# A nanobody against a glutathione S-transferase N-terminal domain

How does a nanobody grip a surface that is partly greasy and partly charged? This site on a Neisseriaceae protein containing a glutathione S-transferase N-terminal domain combines a short helix, bearing an aspartate among hydrophobic residues, with nearby strands and a turn flanked by basic side chains. A binder has to cover the nonpolar parts without stranding charges away from water.

Target sequence: MKDFTLYTVPQSRGGMVLWMLEECGADYDTVVLSYDSVKSLDYLAVNPMGKVPALKHRGQVLTESAAIVTYLAEQFPEKNLIPAVGSEERGQYYR

Starting nanobody: QVQLVESGGGLVQPGRSLRLSCAASGYTVSNYIMAWYRQAPGKQRELVASIDDYGRLLYADSVKGRFTISRDNGKNTVYLQMNSLKPEDTAVYYCNVVFSPYWGQGTQVTVSS

The predicted pose of the binder on its target:
Amino acid sequence: MKDFTLYTVPQSRGGMVLWMLEECGADYDTVVLSYDSVKSLDYLAVNPMGKVPALKHRGQVLTESAAIVTYLAEQFPEKNLIPAVGSEERGQYYR
Amino acid sequence: QVQLVESGGGLVQPGRSLRLSCAASGYTVSNYIMAWYRQAPGKQRELVASIDDYGRLLYADSVKGRFTISRDNGKNTVYLQMNSLKPEDTAVYYCNVVFSPYWGQGTQVTVSS
Repeated sequence: MKDFTLYTVPQSRGGMVLWMLEECGADYDTVVLSYDSVKSLDYLAVNPMGKVPALKHRGQVLTESAAIVTYLAEQFPEKNLIPAVGSEERGQYYR
Repeated sequence: QVQLVESGGGLVQPGRSLRLSCAASGYTVSNYIMAWYRQAPGKQRELVASIDDYGRLLYADSVKGRFTISRDNGKNTVYLQMNSLKPEDTAVYYCNVVFSPYWGQGTQVTVSS
């Protein structure tokens, strides 16, 4: 009954989303799929696009790691999160 | 304390219908992706139908047009209407939350002339 669920495979772009969930202090759970499970009807029942990483939040399933990271930043605006995608802009943020 | 109990199985002739029930306690079925699975002897368990928390449905190709999954939130129960049953539908049928590793006893469906 976590607020967010991350669906991912080992050693994938899901690690970026996992890092972002930690930075947000989000209440989340993780489902780690095997590469075979990504193609299964079980996963298609969750995410008809069959892509990982995917983030489920309040019944919505979001894909594409950059879009997910942007969405998470919007859900926690008080955190002033550094954009992870578009890394050439990272050097512009100071604390 | 979470429990899913399958019922409604039986022995039927080809072409007949059965309705399976999955009664849940400790789950609110409308909050989960609920699915019916089946396992024939010597085969891996396979998903046959699912209903997600928004009411979206998914069916395995082998049962499309013959099986209908549905949910009654007031009774906290998920159903599988199985029409036009074939011998190849013979299996133990299980209800579960998608990606849950905890399985009940299931209900036996046997389709035989």

The structures and all effects on binding described here come from computational prediction, not measurement. Residues are numbered sequentially along each chain, not by an antibody scheme. Substitutions are always in the nanobody, and each mutant is built from and compared with the reference, the best design so far.

## Ile33→Met/Tyr54→Asn

What happens with a flexible methionine in CDR1 and a small amide in CDR2?

Ile33 rests on Ala45 and Val46 of the target's helix, while Tyr54 lies against the target's Gly59 and hydrogen bonds to the backbone of its Arg58. Predicted affinity is far lower, and no reliable pose emerges. Losing either the branched side chain or the broad ring could be responsible.

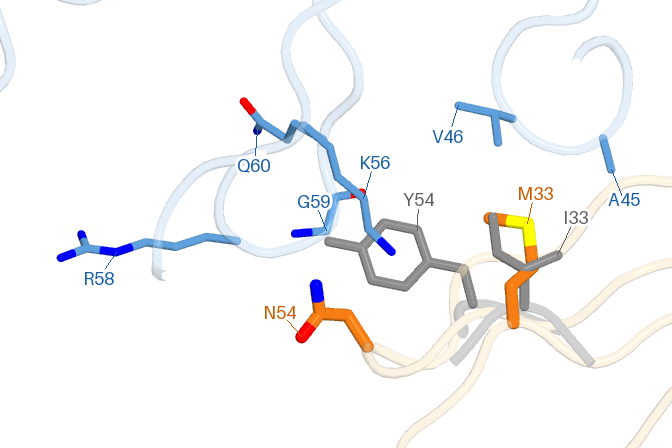
Ile33→Met/Tyr54→Asn near the target's Ala45, Val46, Arg58 and Gly59, with old side chains gray, new ones orange and target residues blue. The close-ups each come from a single predicted structure, whose polar contacts are dashed; the text goes by what most predictions agree on, which may be fewer bonds.

## Leu58→Arg

How does a charge fare in place of this CDR2 leucine?

The nanobody's Leu58 sits against Leu41 and Leu44 of the target's helix. The modelled interface deteriorates sharply, leaving the placement uncertain. A guanidinium group is probably a poor partner for leucines, which offer nothing to replace its surrounding water.

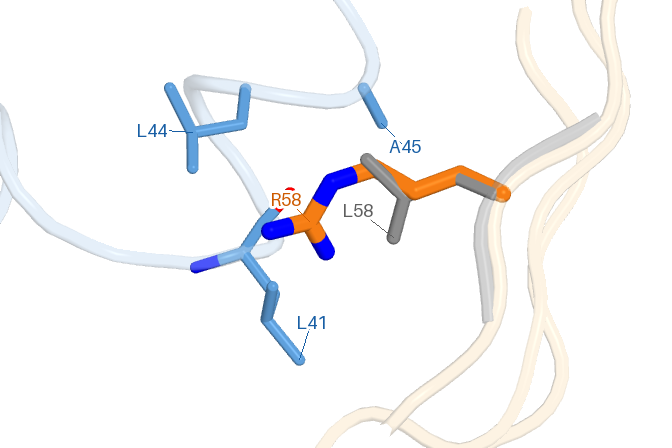
Leu58→Arg, overlaid on the earlier pose, with the target's Leu41, Leu44 and Ala45.

## Ile33→Met/Tyr54→His

What if the methionine is paired with a histidine?

Ile33 covers the target's Ala45 and Val46, and Tyr54 meets its Arg58–Gly59 turn. Predicted affinity is again much lower, with no trustworthy pose. Keeping a small ring is not enough here, though the shared methionine could be the problem.

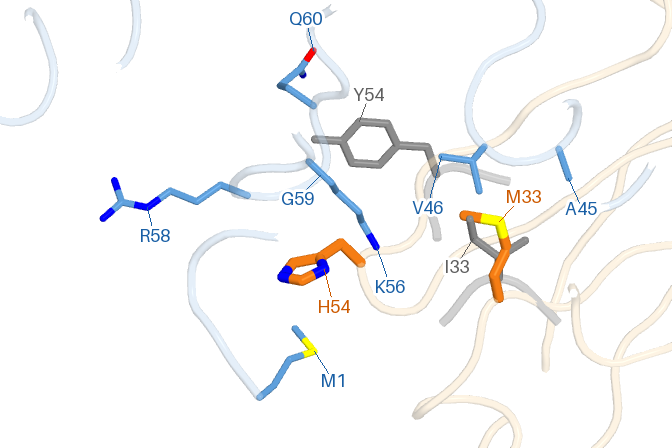
Ile33→Met/Tyr54→His with the target's Ala45, Val46, Arg58 and Gly59.

## Phe99→Val

What does exchanging a CDR3 ring for a small aliphatic group do?

Phe99 nestles between the target's strands (Tyr7, Val31, Leu33) and helix (Asp42, Tyr43, Val46). The modelled interface deteriorates severely, and the nanobody has no clear placement. Valine is hydrophobic too, but is likely too short to fill this pocket.

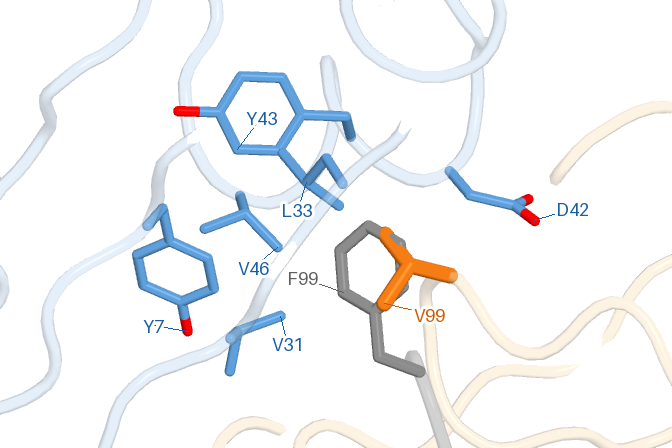
Phe99→Val among the target's Tyr7, Val31, Leu33, Asp42, Tyr43 and Val46.

## Tyr32→Leu/Ser50→Asp

How do a CDR1 leucine and a CDR2 aspartate work together?

Tyr32 leans on the target's Met1, and Ser50 just grazes its Ala45. This mutant has far lower predicted affinity and no dependable pose. A carboxylate pressed toward the helix may be costly, but the leucine cannot be ruled out.

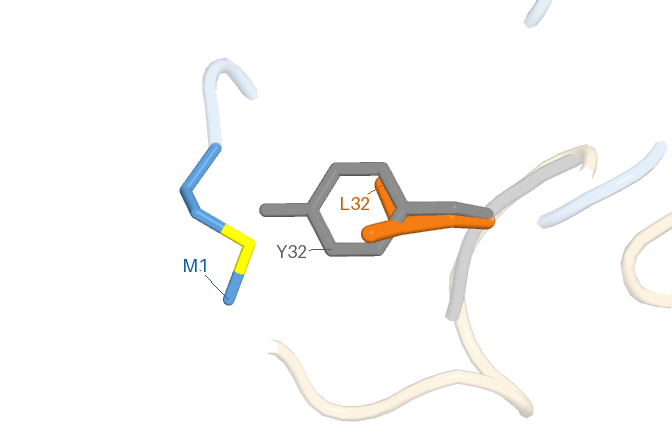
Tyr32→Leu, overlaid on the earlier pose, with the target's Met1.

## Tyr54→Asp

What does an acid do facing the target's turn?

Tyr54 touches the target's Gly59 and the backbone of its Arg58. With this substitution alone, the modelled interface deteriorates drastically and no convincing pose remains. Aspartate probably lacks the reach to cover the turn, and it adds negative charge beside the nanobody's own Asp52 and Asp53.

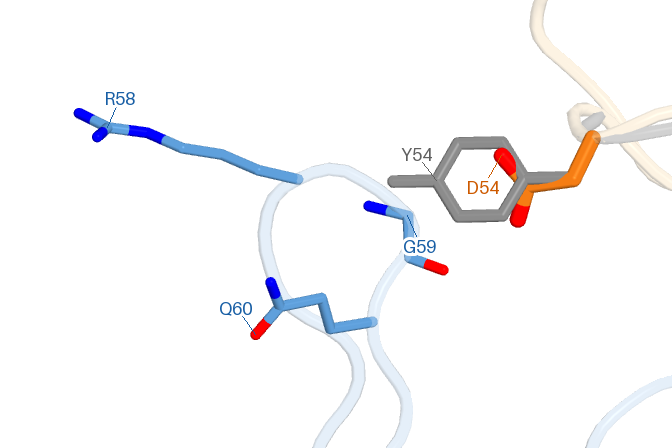
Tyr54→Asp, overlaid on the earlier pose, with the target's Arg58, Gly59 and Gln60.

## Leu58→Arg/Phe99→Val

What comes of combining these substitutions?

Leu58 covers the target's Leu41 and Leu44, and Phe99 fills the pocket between its helix and strands. Predicted affinity is far lower and the pose unresolved. Each substitution does this alone, and neither compensates for the other.

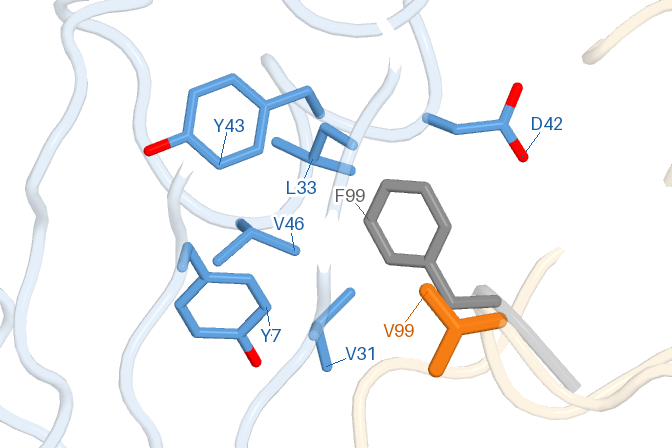
Phe99→Val, overlaid on the earlier pose, with the target's Tyr7, Val31, Leu33, Tyr43 and Val46.

## Ile33→Met/Asp52→Val

How does the methionine behave when a nearby acid turns hydrophobic?

Ile33 lies on the target's Ala45 and Val46, while Asp52 only brushes that alanine. A steep drop in predicted affinity follows, with no credible pose. Every Met33 mutant has fared this way, which casts suspicion on methionine without isolating it.

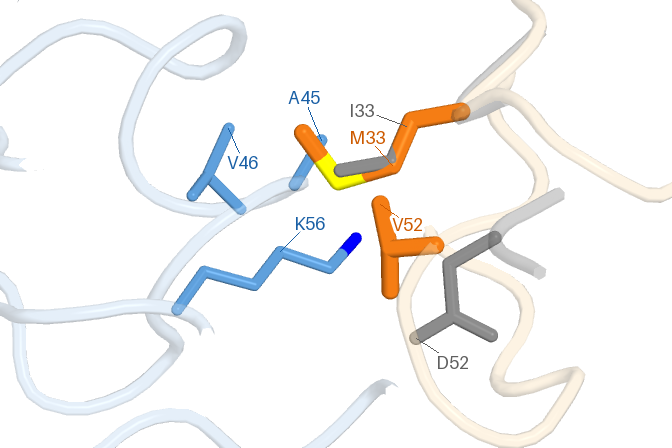
Ile33→Met/Asp52→Val, overlaid on the earlier pose, with the target's Ala45, Val46 and Lys56.

## Tyr54→Arg

What does a long, basic side chain do at the turn?

Tyr54 supplies packing on the target's Gly59 and a hydrogen bond to its Arg58 backbone. Predicted affinity is essentially unchanged, and the starting design remains the reference. Arg54 still covers Gly59 but loses the hydrogen bond, while the nanobody's Arg56 gains one to the target's Ala45 backbone and rests on its Pro48. Arginine's length and flat tip may stand in for the ring.

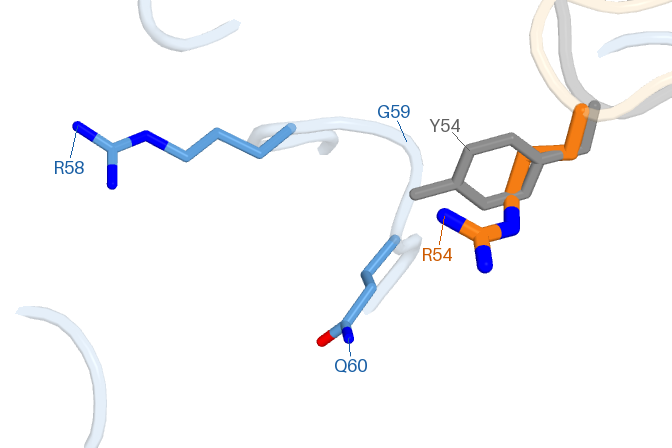
Tyr54→Arg with the target's Arg58, Gly59 and Gln60.

## Asp52→Val/Tyr54→His

What happens when valine and histidine appear together in CDR2?

Asp52 skims the target's Ala45, and Tyr54 lies on its turn. The modelled interface deteriorates greatly, with no settled pose. Methionine is absent this time, so at least one of these substitutions is unfavorable, which also weakens the case against Met33.

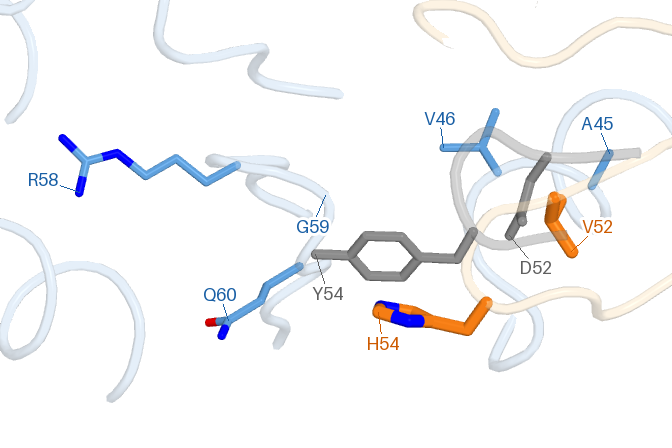
Asp52→Val/Tyr54→His, overlaid on the earlier pose, with the target's Ala45, Val46, Arg58 and Gly59.

## Thr28→Asp/Asp53→Glu

What is the effect of adding an acid in CDR1 and lengthening one in CDR2?

Thr28 has no lasting contact with the target, whereas Asp53 forms a salt bridge with the target's Lys56. The modelled interface improves, and this mutant becomes the reference. Glu53 keeps the bridge, Asp28 makes no steady contact, and the nanobody's Tyr54 loses its backbone hydrogen bond. The longer acid may reach the lysine more comfortably, but neither substitution is tested alone.

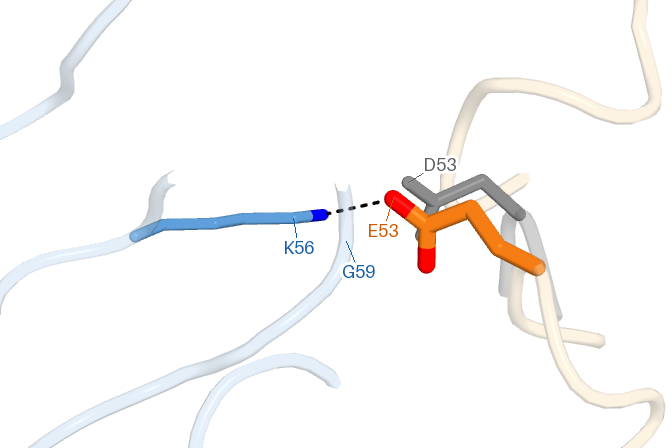
Asp53→Glu with the target's Lys56 and Gly59.

## Glu53→Gln/Tyr54→Glu

What if the negative charge moves one position along CDR2?

Glu53 pairs with the target's Lys56, and Tyr54 now just rests on its Gly59. Predicted affinity is much lower, and the pose becomes unreliable. Glutamine cannot form a salt bridge, and an acid at position 54 has already fared badly, so either substitution could explain it.

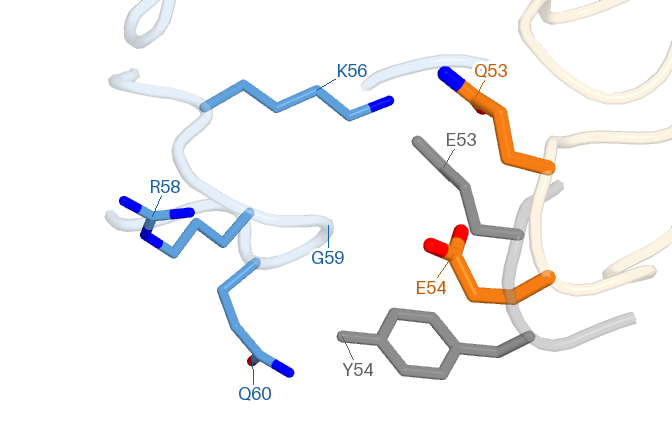
Glu53→Gln/Tyr54→Glu with the target's Lys56, Arg58, Gly59 and Gln60.

## Phe99→Tyr

What difference does a hydroxyl on the CDR3 ring make?

Phe99 occupies the pocket lined by the target's Tyr7, Val31, Leu33, Asp42, Tyr43 and Val46. The modelled interface holds about level, so the reference stays. Tyr99 keeps that packing and adds a hydrogen bond to the target's Tyr43 backbone. The bond may only repay the cost of taking the hydroxyl out of water.

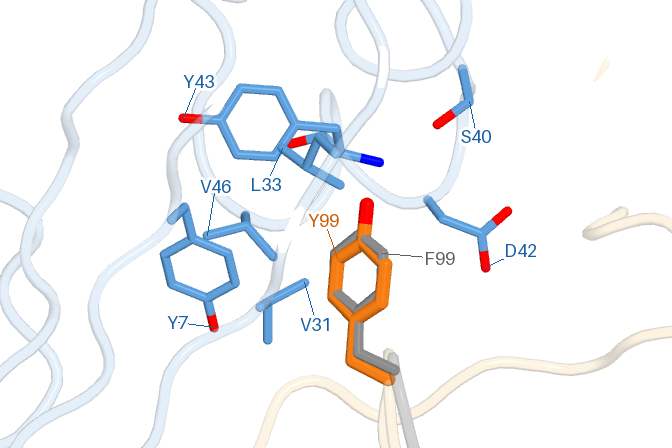
Phe99→Tyr among the target's Tyr7, Val31, Leu33, Asp42, Tyr43 and Val46.

## Asp52→Asn

What follows when this CDR2 acid becomes an amide?

In the current reference, Asp52 makes no steady contact with the target. Predicted affinity is higher, and Asn52 is carried forward. It has no steady contact either, so contacts do not explain the gain. Removing a charge next to the nanobody's Glu53 while keeping the side chain's shape may settle the loop.

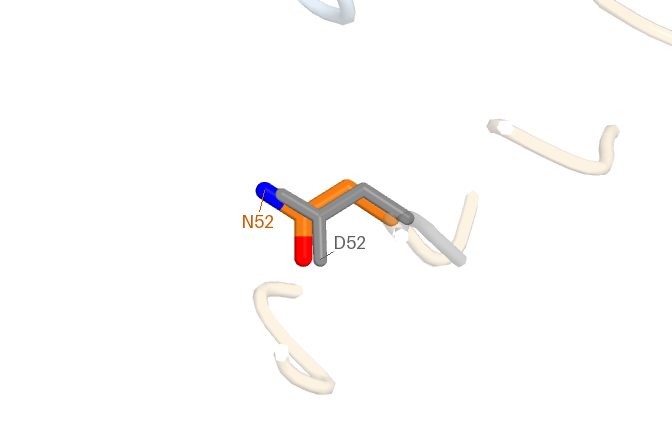
Asp52→Asn, with no target residue near enough to be drawn.

## Tyr32→Ala/Tyr54→Arg

How does the design respond when both tyrosines are replaced?

Tyr32 touches the target's Met1, and Tyr54 its Gly59. The modelled interface deteriorates. Arg54 hydrogen bonds to the Gly59 backbone and lies against the target's Gln60, while Ala32 loses contact and the nanobody's Tyr27 meets Met1 instead. The nanobody's Leu47 and Val98 also come away from the target's Asp42. Since Arg54 alone was neutral in the starting design, the alanine is the likelier cause, perhaps by letting the nanobody shift.

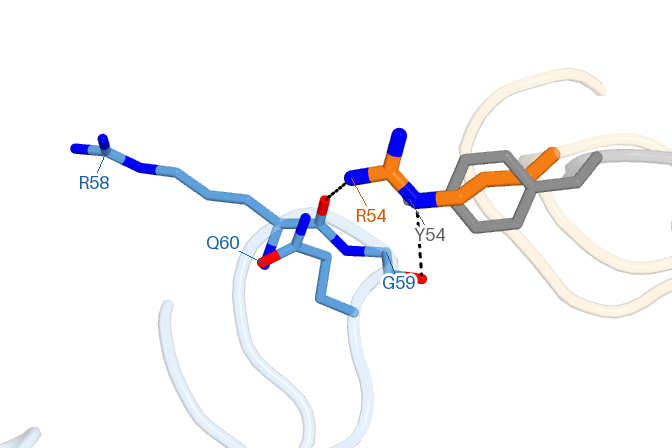
Tyr54→Arg with the target's Arg58, Gly59 and Gln60.

## Tyr32→Val/Phe99→Tyr

What does a CDR1 valine do alongside the CDR3 tyrosine?

Tyr32 lies against the target's Met1, and Phe99 sits in the pocket. Predicted affinity is higher, making this mutant the reference. Val32 scarcely reaches Met1, while Tyr99 retains the pocket contacts and hydrogen bonds to the target's Tyr43 backbone. Tyr99 alone was neutral before Asn52 arrived, so the gain may come from valine or from the combination; the contacts do not settle it.

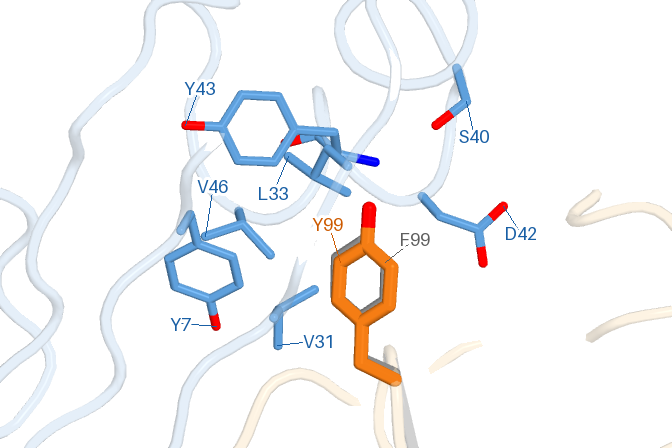
Phe99→Tyr among the target's Tyr7, Val31, Leu33, Asp42, Tyr43 and Val46.

## Tyr54→Phe/Arg56→Phe

What does a more hydrophobic CDR2 bring?

Tyr54 rests on the target's Gly59, and in this reference the nanobody's Arg56 hydrogen bonds to the target's Ala45 backbone and lies over its Pro48. The mutant has lower predicted affinity. Phe54 covers Gly59 and the neighboring Gln60, and the nanobody's Leu58 picks up Ala45, but Phe56 makes no steady contact. Losing the arginine's hold is a plausible cause, though it is not isolated.

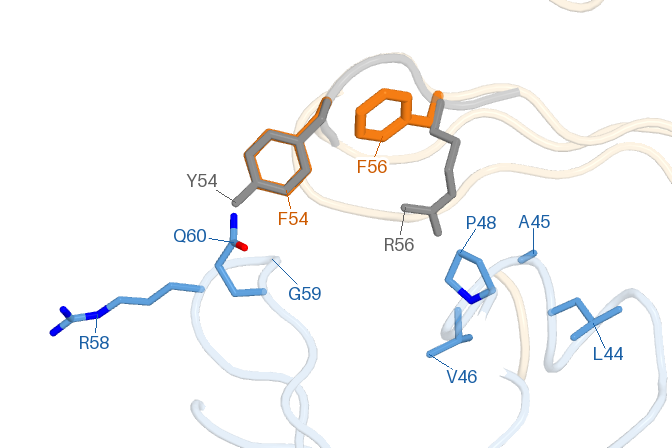
Tyr54→Phe/Arg56→Phe with the target's Ala45, Pro48, Gly59 and Gln60.

## Leu58→Arg/Tyr99→Arg

How do arginines fare on either side of the target's acidic Asp42?

Leu58 meets the target's Leu41 and Leu44, and Tyr99 fills the pocket and bonds to its Tyr43 backbone. The modelled interface deteriorates heavily, with no pose to rely on. Arg58 alone was damaging in the starting design, so Arg99 cannot be judged separately, although a largely nonpolar pocket seems a poor home for a charge.

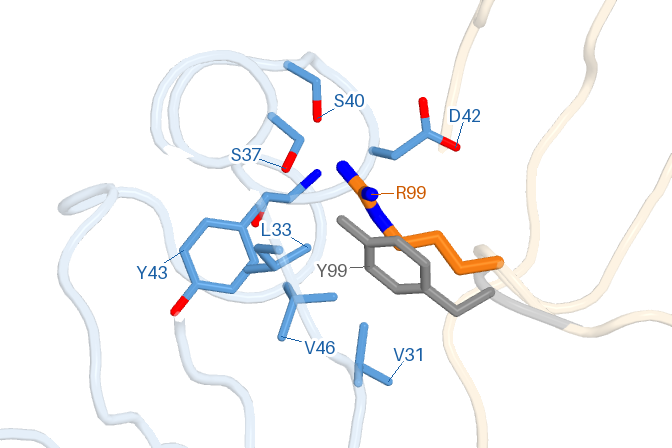
Tyr99→Arg, overlaid on the earlier pose, with the target's Val31, Leu33, Asp42, Tyr43 and Val46.

## Ile33→Val/Tyr54→Lys

What results from a shorter branched residue in CDR1 and a lysine in CDR2?

Ile33 covers the target's Ala45 and Val46, and Tyr54 its Gly59. Predicted affinity is far lower, and the placement is uncertain. Valine may leave a gap over the helix, or lysine may lack the flat surface that tyrosine and arginine share.

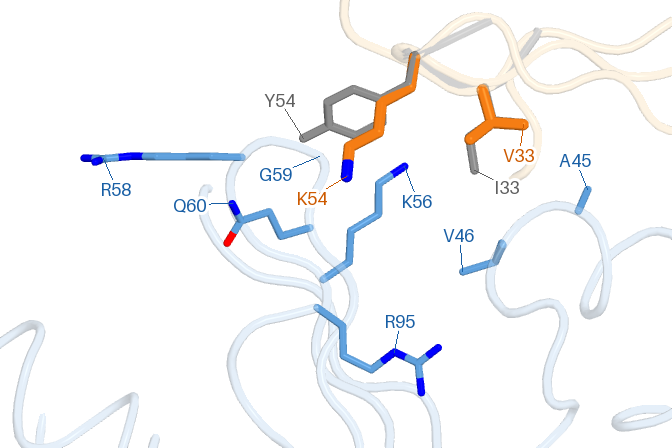
Ile33→Val/Tyr54→Lys, overlaid on the earlier pose, with the target's Ala45, Val46, Lys56 and Gly59.

## The resulting design and what the target asks of a binder

The best design carries Thr28→Asp/Tyr32→Val/Asp52→Asn/Asp53→Glu/Phe99→Tyr. Its predicted affinity is far higher than the starting nanobody's, although confidence in its modelled interface is only moderate.

Final nanobody: QVQLVESGGGLVQPGRSLRLSCAASGYDVSNVIMAWYRQAPGKQRELVASINEYGRLLYADSVKGRFTISRDNGKNTVYLQMNSLKPEDTAVYYCNVVYSPYWGQGTQVTVSS

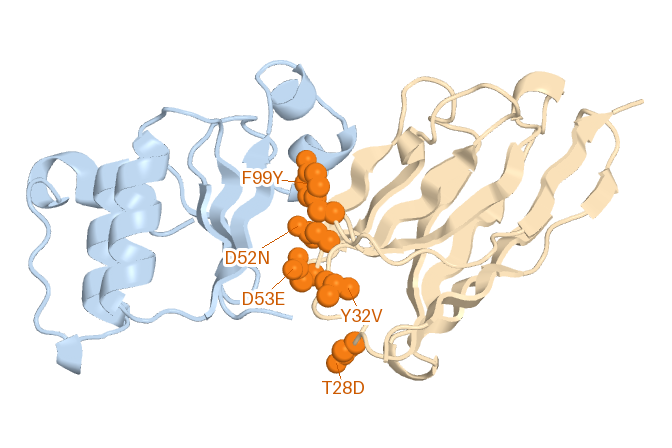
The final complex, with the target pale blue, the nanobody pale orange and side chains that differ from the start as orange spheres.

The predictions favor an aromatic ring, phenylalanine or tyrosine, at nanobody position 99, filling the pocket between the target's helix and strands. Along the helix they favor the nanobody's Leu58 against the target's Leu41 and Leu44, and its Ile33 over Ala45 and Val46, though Ile33 is never changed alone. The nanobody's Tyr37 hydrogen bonds to the target's Asp42, with its Leu47 and Val98 packed alongside; these positions are untested.

In CDR2, the favored design has an acid at position 53 for the target's Lys56, a neutral amide at 52, and arginine at 56 for the target's Ala45 backbone and Pro48. Position 54 appears to need a long side chain with a flat surface against the target's Gly59, such as tyrosine or arginine. In CDR1, Asp28 and Val32 are carried along with little or no contact, and their separate contributions are unknown.

The clearest things to avoid in the nanobody, according to the predictions, are shrinking the ring at 99 to valine, putting arginine at 58 against the target's leucines, and placing a short acid at 54.